# Reading the interface of a minibinder against a bacterial protein

The target is a bacterial dienelactone hydrolase domain-containing protein.

Target sequence: MRIMLPSGTEAEIAEPSDSDDASTMGLVITPDIFGLRPLFDDMVARLSSVWSMTVIAVEPFPGLDLGSDVEPRMAAMSGLDDATHLRDLEEAADATGCDRVGLLGFCMGGMYCFKSARSDRFARIASFYGMIRLPDAWKGPGQGEPLEHLAAGHPDRVLAIIGGLDPYTPPDDVVTLEAAGVNVVQYPDAEHGFAHAPERPAHRPEDAADAFRRAHTWLTT

Starting binder sequence: GSSFASEEDKEEFKKFYEKLMKKLKENPKEAKKDAMKFGLKMLRKNRHYRKELRKVYKKLVKDLMKGDDLEDIIKDFLKDLEKVVEKMLKDDD

Co-folded model of the target and the binder:
């Protein structure tokens, strides 16, 4: 179901069919660069049902009509502000109504998982193939380095799921990420985006299933 | 949550009600944001009433998106929220 956060940002929320358990956990999802769409609507509903969580996914480009192509979205990144999106993720956590809330993110959203480690709000964080360093094309006055946010926060709360063949997470960056205190799981044959978008050529069904299982265990322990 | 928490919730709601009605006249844009923020605060703080409070929050958001009279929307929100607060106090006894 579409809702509006106090900021005015759109989000998609789903609740388990029976939420009588006061210990129900919440989960915030920070999407890939394509933002809210049927893929994330389905993920929100599925994870809410299968994981028995209140799940909410947040629109990363609030107030912008960027269409379905990647190039306008890539061009918009340098104009985004970390503080705006991080505030929206915390408002989304509160919208779950849960005390314990995890964070899950993919690609661009995986980068924001690293940045969100500076917040106390998320008990555990799972980043799928998140950019470890801010891409040069995304540099702008509101865009900080993920490693700086990690150093100022809770890197030990973060699990990073990384493809061994992913050019956006080169080996030196992964070594740096581990040295910062982030927990890393690598899939040696996996490329960027191997787990959350079944229609992509890079999708690896077995690695995806294993990665989601590890993320679930991480978020719930 | 103890009986002290329930009494604090009632007093917090009463103070919020008065502050919000005043702000609605002075700064309607901020009153809108404050109403939504308080709805989320209540939702997080009162997990045993999460279903009821979420219905109140969803209705507030739906009415705000329609662009109806903001004063009427805020009054309806406060009325609905008051009913949940009264139930909390009754159940706490």
């Amino acid at each position: 179901m579409r809702i509006m956060l106090p900021s005015g940002t759109e989000a998609e929320i789903a609740e388990p069919s029976d939420s009588d358990d006061a210990s129900t956990m919440g989960l915030v999802i920070t999407p890939d660069i394509f933002g809210l769409r049927p893929l994330f609507d389905d993920m929100v509903a599925r994870l809410s049902s299968v994981w028995s969580m209140t799940v909410i996914a947040v629109e990363p480009f609030p107030g912008l009509d960027l269409g379905s192509d990647v190039e306008p979205r890539m061009a918009a990144m340098s104009g985004l502000d970390d503080a705006t999106h991080l505030r929206d993720l915390e408002e989304a956590a509160d919208a779950t109504g849960c005390d314990r809330v995890g964070l899950l993110g993919f690609c661009m959203g995986g980068m924001y998982c690293f940045k969100s480690a500076r917040s106390d709000r998320f008990a555990r964080i799972a980043s799928f193939y998140g950019m470890i360093r801010l891409p040069d094309a995304w540099k702008g006055p509101g865009q900080g380095e993920p490693l700086e946010h990690l150093a100022a926060g809770h890197p030990d709360r973060v699990l990073a799921i990384i493809g061994g063949l992913d050019p956006y997470t080169p080996p030196d960056d992964v070594v740096t990420l581990e040295a910062a205190g982030v927990n890393v799981v690598q899939y040696p044959d996996a490329e960027h985006g191997f787990a959350h978008a079944p229609e992509r050529p890079a999708h690896r069904p077995e690695d995806a299933a294993d990665a989601f299982r590890r993320a679930h265990t991480w978020l719930t322990t | 949550g103890s009986s002290f928490a329930s009494e604090e919730d009632k007093e917090e709601f009463k103070k919020f009600y008065e502050k919000l009605m005043k702000k609605l006249k002075e700064n309607p844009k901020e009153a809108k944001k404050d109403a939504m923020k308080f709805g989320l605060k209540m939702l997080r703080k009162n997990r045993h009433y999460r279903k009821e409070l979420r219905k109140v929050y969803k209705k507030l958001v739906k009415d705000l998106m329609k662009g109806d009279d903001l004063e009427d929307i805020i009054k309806d929100f406060l009325k609905d929220l008051e009913k949940v607060v009264e139930k909390m106090l009754k159940d706490d006894d």

Every structure and outcome described here is a computed prediction, not an experimental measurement.

## Helix 3 and the loop before it

Arg54, in the binder's helix 3, rests against target Glu15 and Thr96, forms a salt bridge with Glu15, and hydrogen bonds to the backbone of Ala95 and Thr96. What happens when R54M keeps a long side chain but removes its charge?

Result: The mutation is predicted to weaken binding, and the starting design remains the current lead. The variant has no reliable modelled placement on the target. Methionine cannot reproduce arginine's polar contacts, which may be what this design misses.

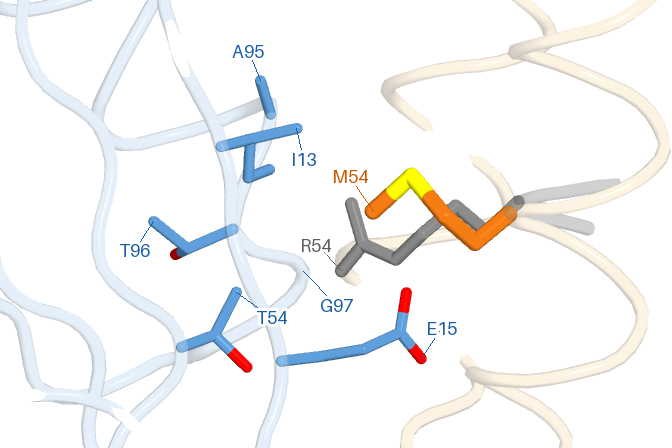
Close-up of R54M, with the old side chain in gray, the new one in orange, and target residues including Glu15, Ala95 and Thr96 in blue. Only one of the repeated predictions is pictured each time, with dashes for its possible hydrogen bonds; a bond that most other predictions lack is treated as absent in the text.

Histidine, unlike methionine, can donate hydrogen bonds. Can R54H stand in for binder Arg54 at target Glu15, Ala95 and Thr96?

Result: Predicted binding is reduced, so arginine stays. The bound arrangement is uncertain, but a shorter, mostly neutral histidine probably cannot reach both the carboxylate and the backbone.

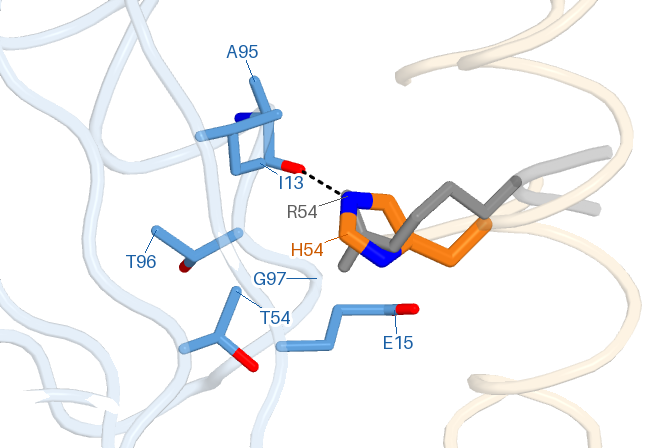
R54H beside target Ile13, Glu15, Ala95 and Thr96.

Binder Arg47, in the loop between helices 2 and 3, touches target Ala22 and forms a salt bridge with Asp99. How does R47P, which puts a small, rigid ring here, affect the interaction?

Result: The modelled interaction gets stronger, and this variant becomes the current lead. Pro47 keeps the Ala22 contact, while binder Arg44 takes over the salt bridge to target Asp99. Binder Lys51 gains hydrogen bonds with target Ser17 and Asp20, although binder Arg44 and Arg50 lose their packing against target Arg121 and Gly97, respectively. Proline restricts the backbone, so it may hold the loop in a shape that presents its neighbors well.

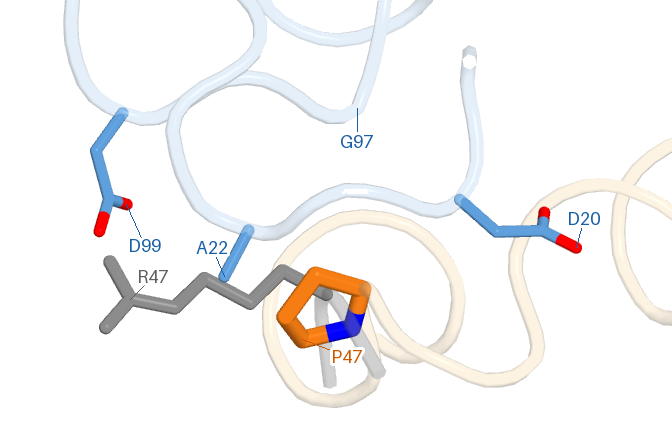
R47P with target Asp20, Ala22, Gly97 and Asp99.

With Pro47 in place, binder Arg54 still pairs with target Glu15 and bonds to the backbone of Ala95 and Thr96. What does R54M do in this setting?

Result: It is expected to reduce affinity sharply and is not kept. No dependable complex emerges, suggesting that this design also relies on arginine's polar contacts.

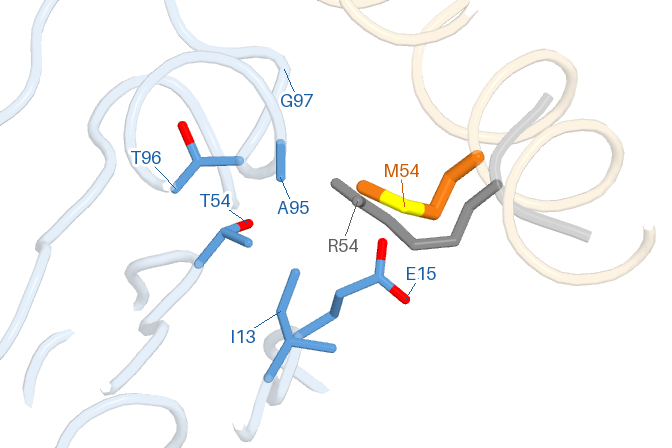
R54M near target Glu15, Ala95, Thr96 and Gly97.

## Helix 2 and the adjoining loop

Arg44, in the binder's helix 2, forms salt bridges with target Asp94 and Asp99, but also lies near the positive charge of target Arg121. How does the balance shift with the neutral side chain of R44M?

Result: The mutation is computed to be highly unfavorable, and the current lead stands. The binder's position becomes uncertain. Losing the attraction to the aspartates probably outweighs any relief from repulsion.

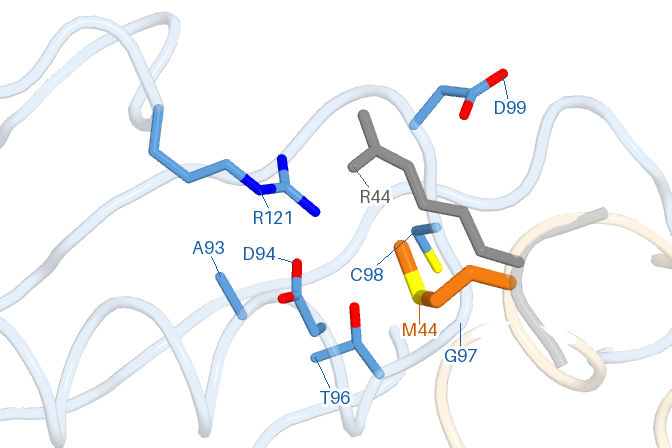
R44M, laid onto the earlier design's pose, with target Asp94, Asp99 and Arg121.

In the binder's loop, Pro47 lies against target Ala22. Would another nonpolar residue, introduced by P47I, serve the same purpose?

Result: Predicted binding is greatly reduced, so proline is retained. There is no trustworthy complex to inspect, but isoleucine is bulkier and lacks proline's ring, which suggests that loop shape matters more here than hydrophobicity.

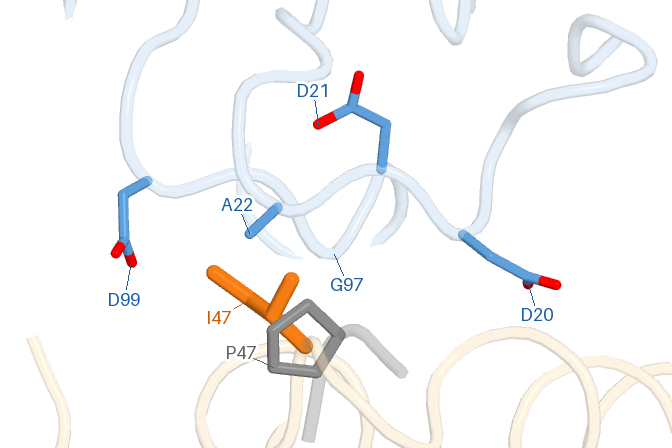
P47I beside target Asp20, Asp21 and Ala22.

Glutamine offers hydrogen bonds without a charge. What follows when R44Q replaces the binder arginine that pairs with target Asp94 and Asp99?

Result: The modelled interaction gets much weaker, with no well-defined binding position, and Arg44 stays. Since neither a polar nor a nonpolar neutral residue substitutes for it, the positive charge is likely what these aspartates require.

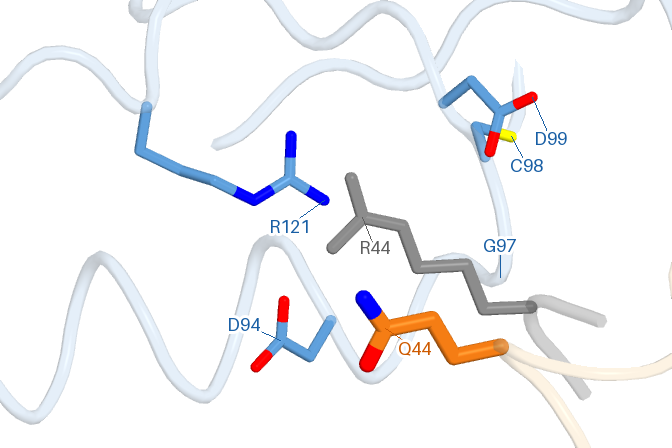
R44Q with target Asp94, Asp99 and Arg121.

## Around the target's Met4

Val61, in the binder's helix 3, sits against Ile3 and Met4 on a target strand. V61T keeps the branched shape but exchanges a methyl group for a hydroxyl. What does that exchange do?

Result: It is predicted to strengthen binding greatly, and the current lead now carries R47P/V61T. Thr61 preserves the packing and adds a hydrogen bond to the Met4 backbone, while binder Met65 gains contact with target Ile3 and Glu10. Threonine probably suits a strand that offers both nonpolar side chains and an accessible polar backbone.

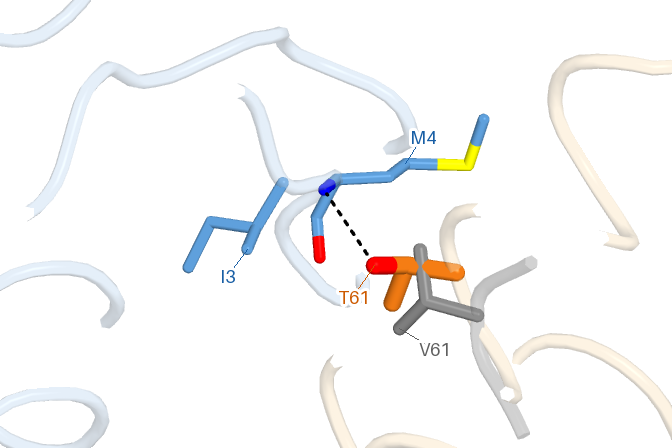
V61T against target Ile3 and Met4.

One turn earlier in helix 3, binder Tyr57 also hydrogen bonds to the backbone of target Met4. Can Y57R do that job with a flexible, charged side chain?

Result: The mutation is expected to reduce affinity substantially, so tyrosine stays. The variant cannot be placed with confidence. Tyrosine's rigid ring may position its hydroxyl precisely, whereas arginine would bring flexibility and charge to a largely nonpolar patch.

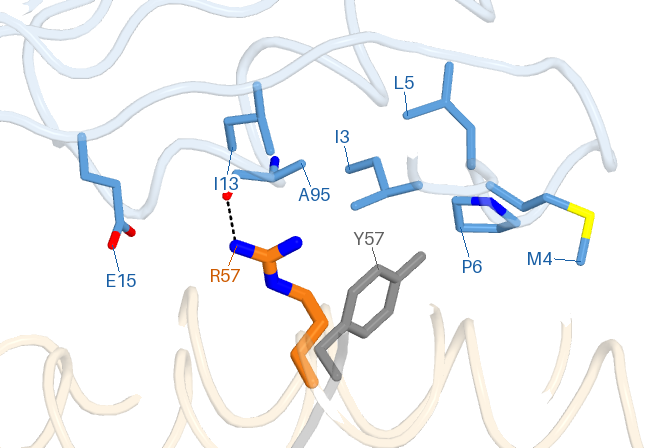
Y57R among target Ile3, Met4, Leu5 and Ile13.

From helix 2, binder Met36 lies across target Met4, Leu5 and Pro6. What is the effect of M36L, which is also hydrophobic but shorter and branched?

Result: Predicted binding is essentially unchanged, and the current lead keeps Met36. Leu36 touches Met4 and Pro6 but not Leu5. Elsewhere, binder Leu40 gains contact with target Asp94, and binder Leu43 loses contact with target Gly97. Either hydrophobic residue seems to cover this patch adequately.

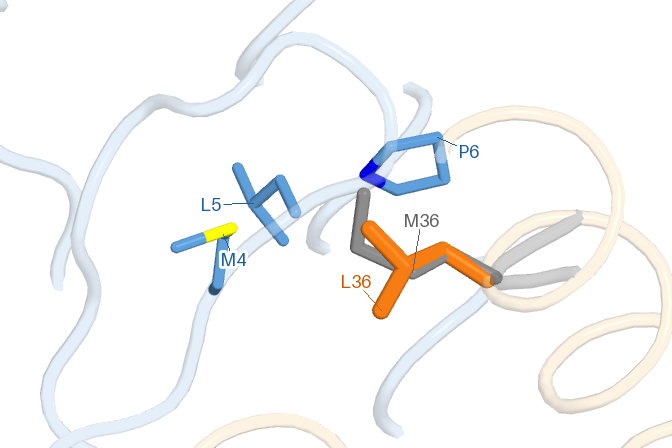
M36L with target Met4, Leu5 and Pro6.

Binder Thr61 combines packing against target Ile3 and Met4 with a hydrogen bond to the Met4 backbone. How does the amide introduced by T61N compare?

Result: This change is computed to be strongly unfavorable and is not adopted. Asn61 keeps both interactions with Met4 but no longer touches Ile3, and binder Met65 loses target Ile3 and Glu10. The hydrogen bond alone therefore seems insufficient. Valine supplies the branched shape and asparagine the bond, while threonine supplies both.

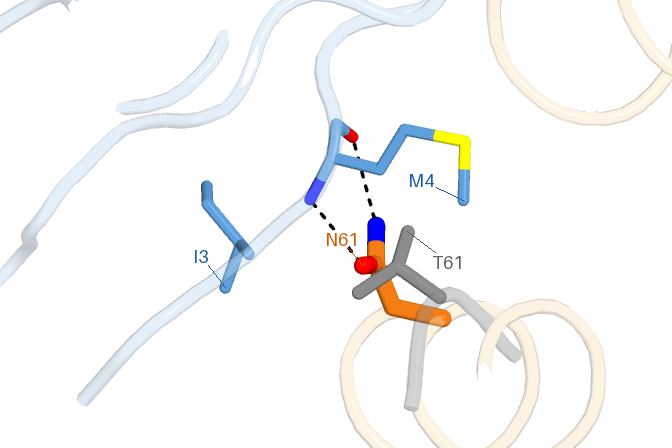
T61N beside target Ile3 and Met4.

## Near the target's Gly97 and Ala22

Leu43, in the binder's helix 2, rests on target Ala95 and Gly97. What happens when L43T makes it smaller and more polar?

Result: The modelled interaction gets weaker, and leucine is retained. Thr43 only grazes Gly97, and binder Met65 loses its contact with target Glu10. Alanine and glycine project very little from a surface, so leucine's extra reach is probably needed to meet them.

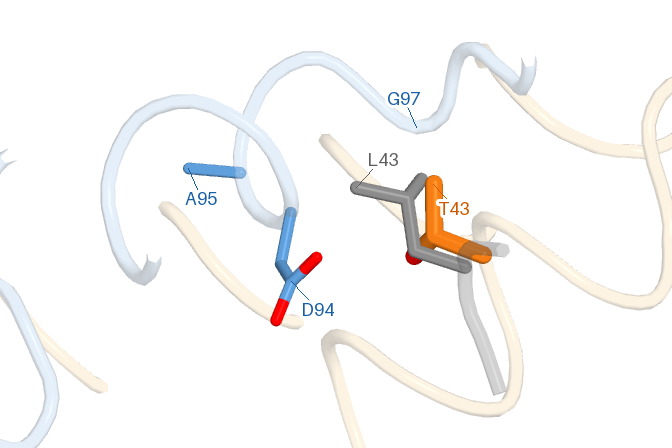
L43T with target Asp94, Ala95 and Gly97.

Binder Pro47 still touches target Ala22. Aspartate is common in turns and at the starts of helices, so how does P47D fare in this loop?

Result: It is predicted to weaken binding, leaving the current lead as it is. Asp47 makes no consistent contact with the target. Binder Arg44 gains packing against target Asp94, but hydrogen bonds to the target backbone disappear, from binder Arg50 to Ser19 and Asp21 and from binder Lys51 to Ser17. This fits the idea that proline organizes its neighbors, and a negative charge may also be unwelcome beside an acidic target loop.

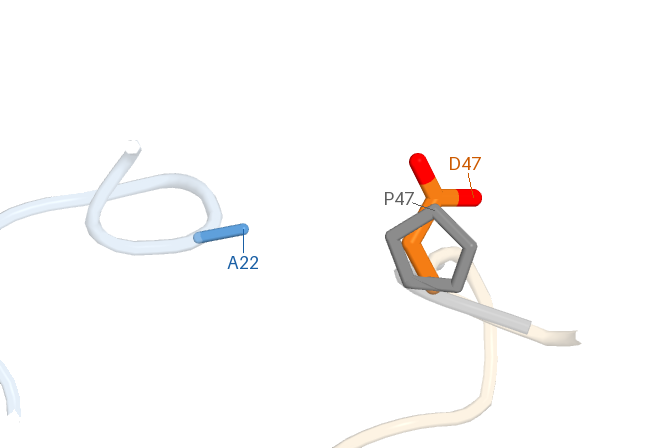
P47D and target Ala22.

## Around the target's Glu15 and Ala95

In the R47P/V61T design, binder Arg54 lies against target Glu15, forms a salt bridge with it, and hydrogen bonds to the backbone of Thr96. What does R54M do in this setting?

Result: Predicted binding is improved, making R47P/V61T/R54M the current lead. Met54 nestles against target Ile13 and Glu15, and binder Leu40 gains contact with target Asp94.

The same mutation is computed to be highly unfavorable with R47P alone, and the two backgrounds differ only by V61T. Thr61 may secure helix 3 well enough that arginine's polar contacts become dispensable, letting nonpolar packing against Ile13 pay off. A mutation's effect can depend on the sequence around it.

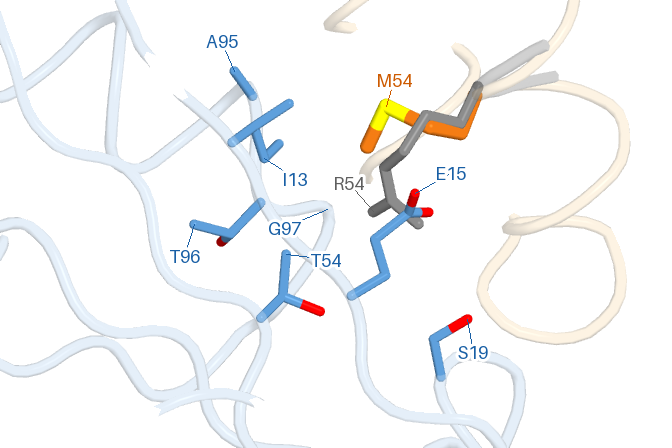
R54M among target Ile13, Glu15, Ala95 and Thr96.

Lys58, in the binder's helix 3, touches target Met1 and forms a salt bridge with Glu15. K58R keeps the charge but spreads it over a broader group. Does the difference matter?

Result: The mutation is expected to reduce affinity markedly, so lysine stays. Arg58 has the same partners, and binder Arg50 adds packing against target Ser19. These contacts do not explain the outcome.

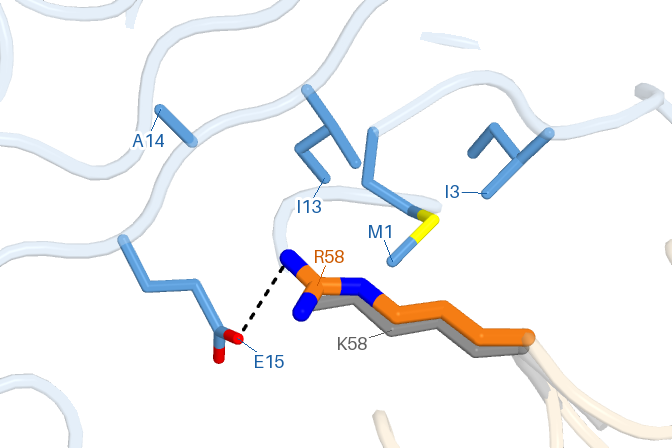
K58R with target Met1, Ile13 and Glu15.

On helix 2, binder Leu43 covers target Ala95 and Gly97. How does this site respond to the large aromatic side chain of L43W?

Result: The modelled interaction gets far weaker, and the variant is set aside without a reliable bound structure. Tryptophan may be too bulky to let the helix lie close. Together with the threonine variant, this points to a preference for a medium-sized nonpolar residue.

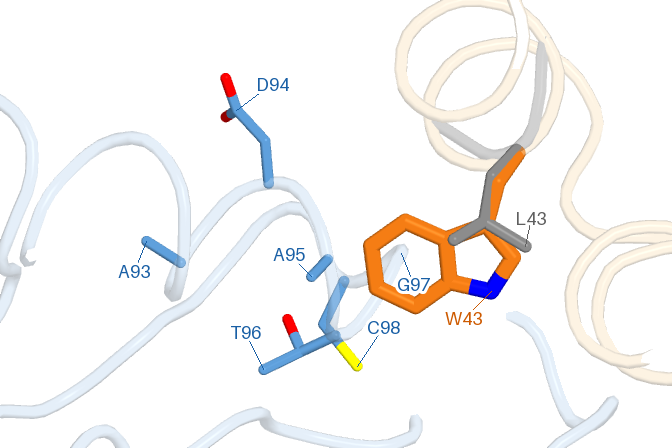
L43W, laid onto the earlier design's pose, near target Asp94, Ala95 and Gly97.

Binder Lys58 offers both a hydrocarbon stem and a charged tip, touching target Met1 and pairing with Glu15. What happens when K58L makes the side chain entirely nonpolar?

Result: Predicted binding is much reduced, and Lys58 is kept. Leu58 contacts target Met1, Ile3 and Ile13, but gives up the salt bridge. Binder Arg50 now pairs with Glu15 and hydrogen bonds to target Thr54, losing its bond to the target's Ser19 backbone. Binder Lys32 gains contact with target Met4, while binder Lys33 and Pro47 lose target Pro6 and Ala22, respectively.

The added packing apparently cannot offset this rearrangement. Charge alone is unlikely to explain the preference for lysine, since arginine is also computed to be unfavorable here.

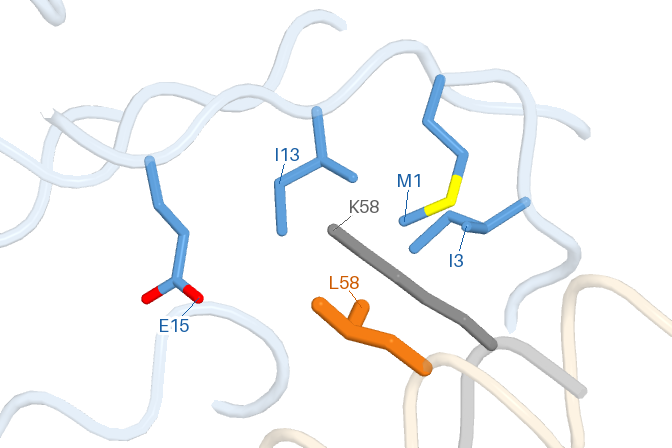
K58L among target Met1, Ile3, Ile13 and Glu15.

## The interface as a whole

The best design overall carries R47P/R54M/V61T. Its predicted binding is greatly improved over the start, and its interface is modelled with confidence.

Final binder sequence: GSSFASEEDKEEFKKFYEKLMKKLKENPKEAKKDAMKFGLKMLRKNPHYRKELMKVYKKLTKDLMKGDDLEDIIKDFLKDLEKVVEKMLKDDD

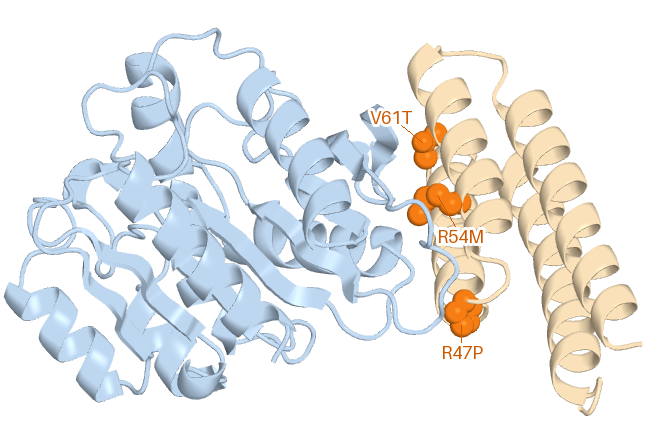
The final complex, with the target in pale blue, the binder in pale orange, and side chains that differ from the start as orange spheres.

The predictions favor a binder whose helix 2 lays nonpolar side chains over the target: methionine or leucine at position 36 against Met4 and Pro6, and a medium-sized leucine at 43 against Ala95 and Gly97. Beside them, they favor a positive Arg44 facing target Asp94. In the binder's loop they favor Pro47, probably because it helps Arg50 and Lys51 reach the target loop from Ser17 to Asp21. Those two binder residues, along with Lys33, Lys37, Leu40 and Met65, contribute contacts, but no variant tests their preferences.

On helix 3, the predictions favor Tyr57 for its hydrogen bond to the target's Met4 backbone, and lysine specifically at 58, beside target Met1 and Glu15. Position 61 suits a small, branched threonine against target Ile3 and Met4. Its hydrogen bond is not evident in the final model, although its packing persists. At 54, methionine against target Ile13 is favored only with Thr61 present, and arginine is preferred otherwise.

The changes to avoid, according to the predictions, are neutralizing binder position 44, making 43 much smaller or larger, replacing Pro47 or Tyr57, and using arginine or leucine at 58 or asparagine at 61.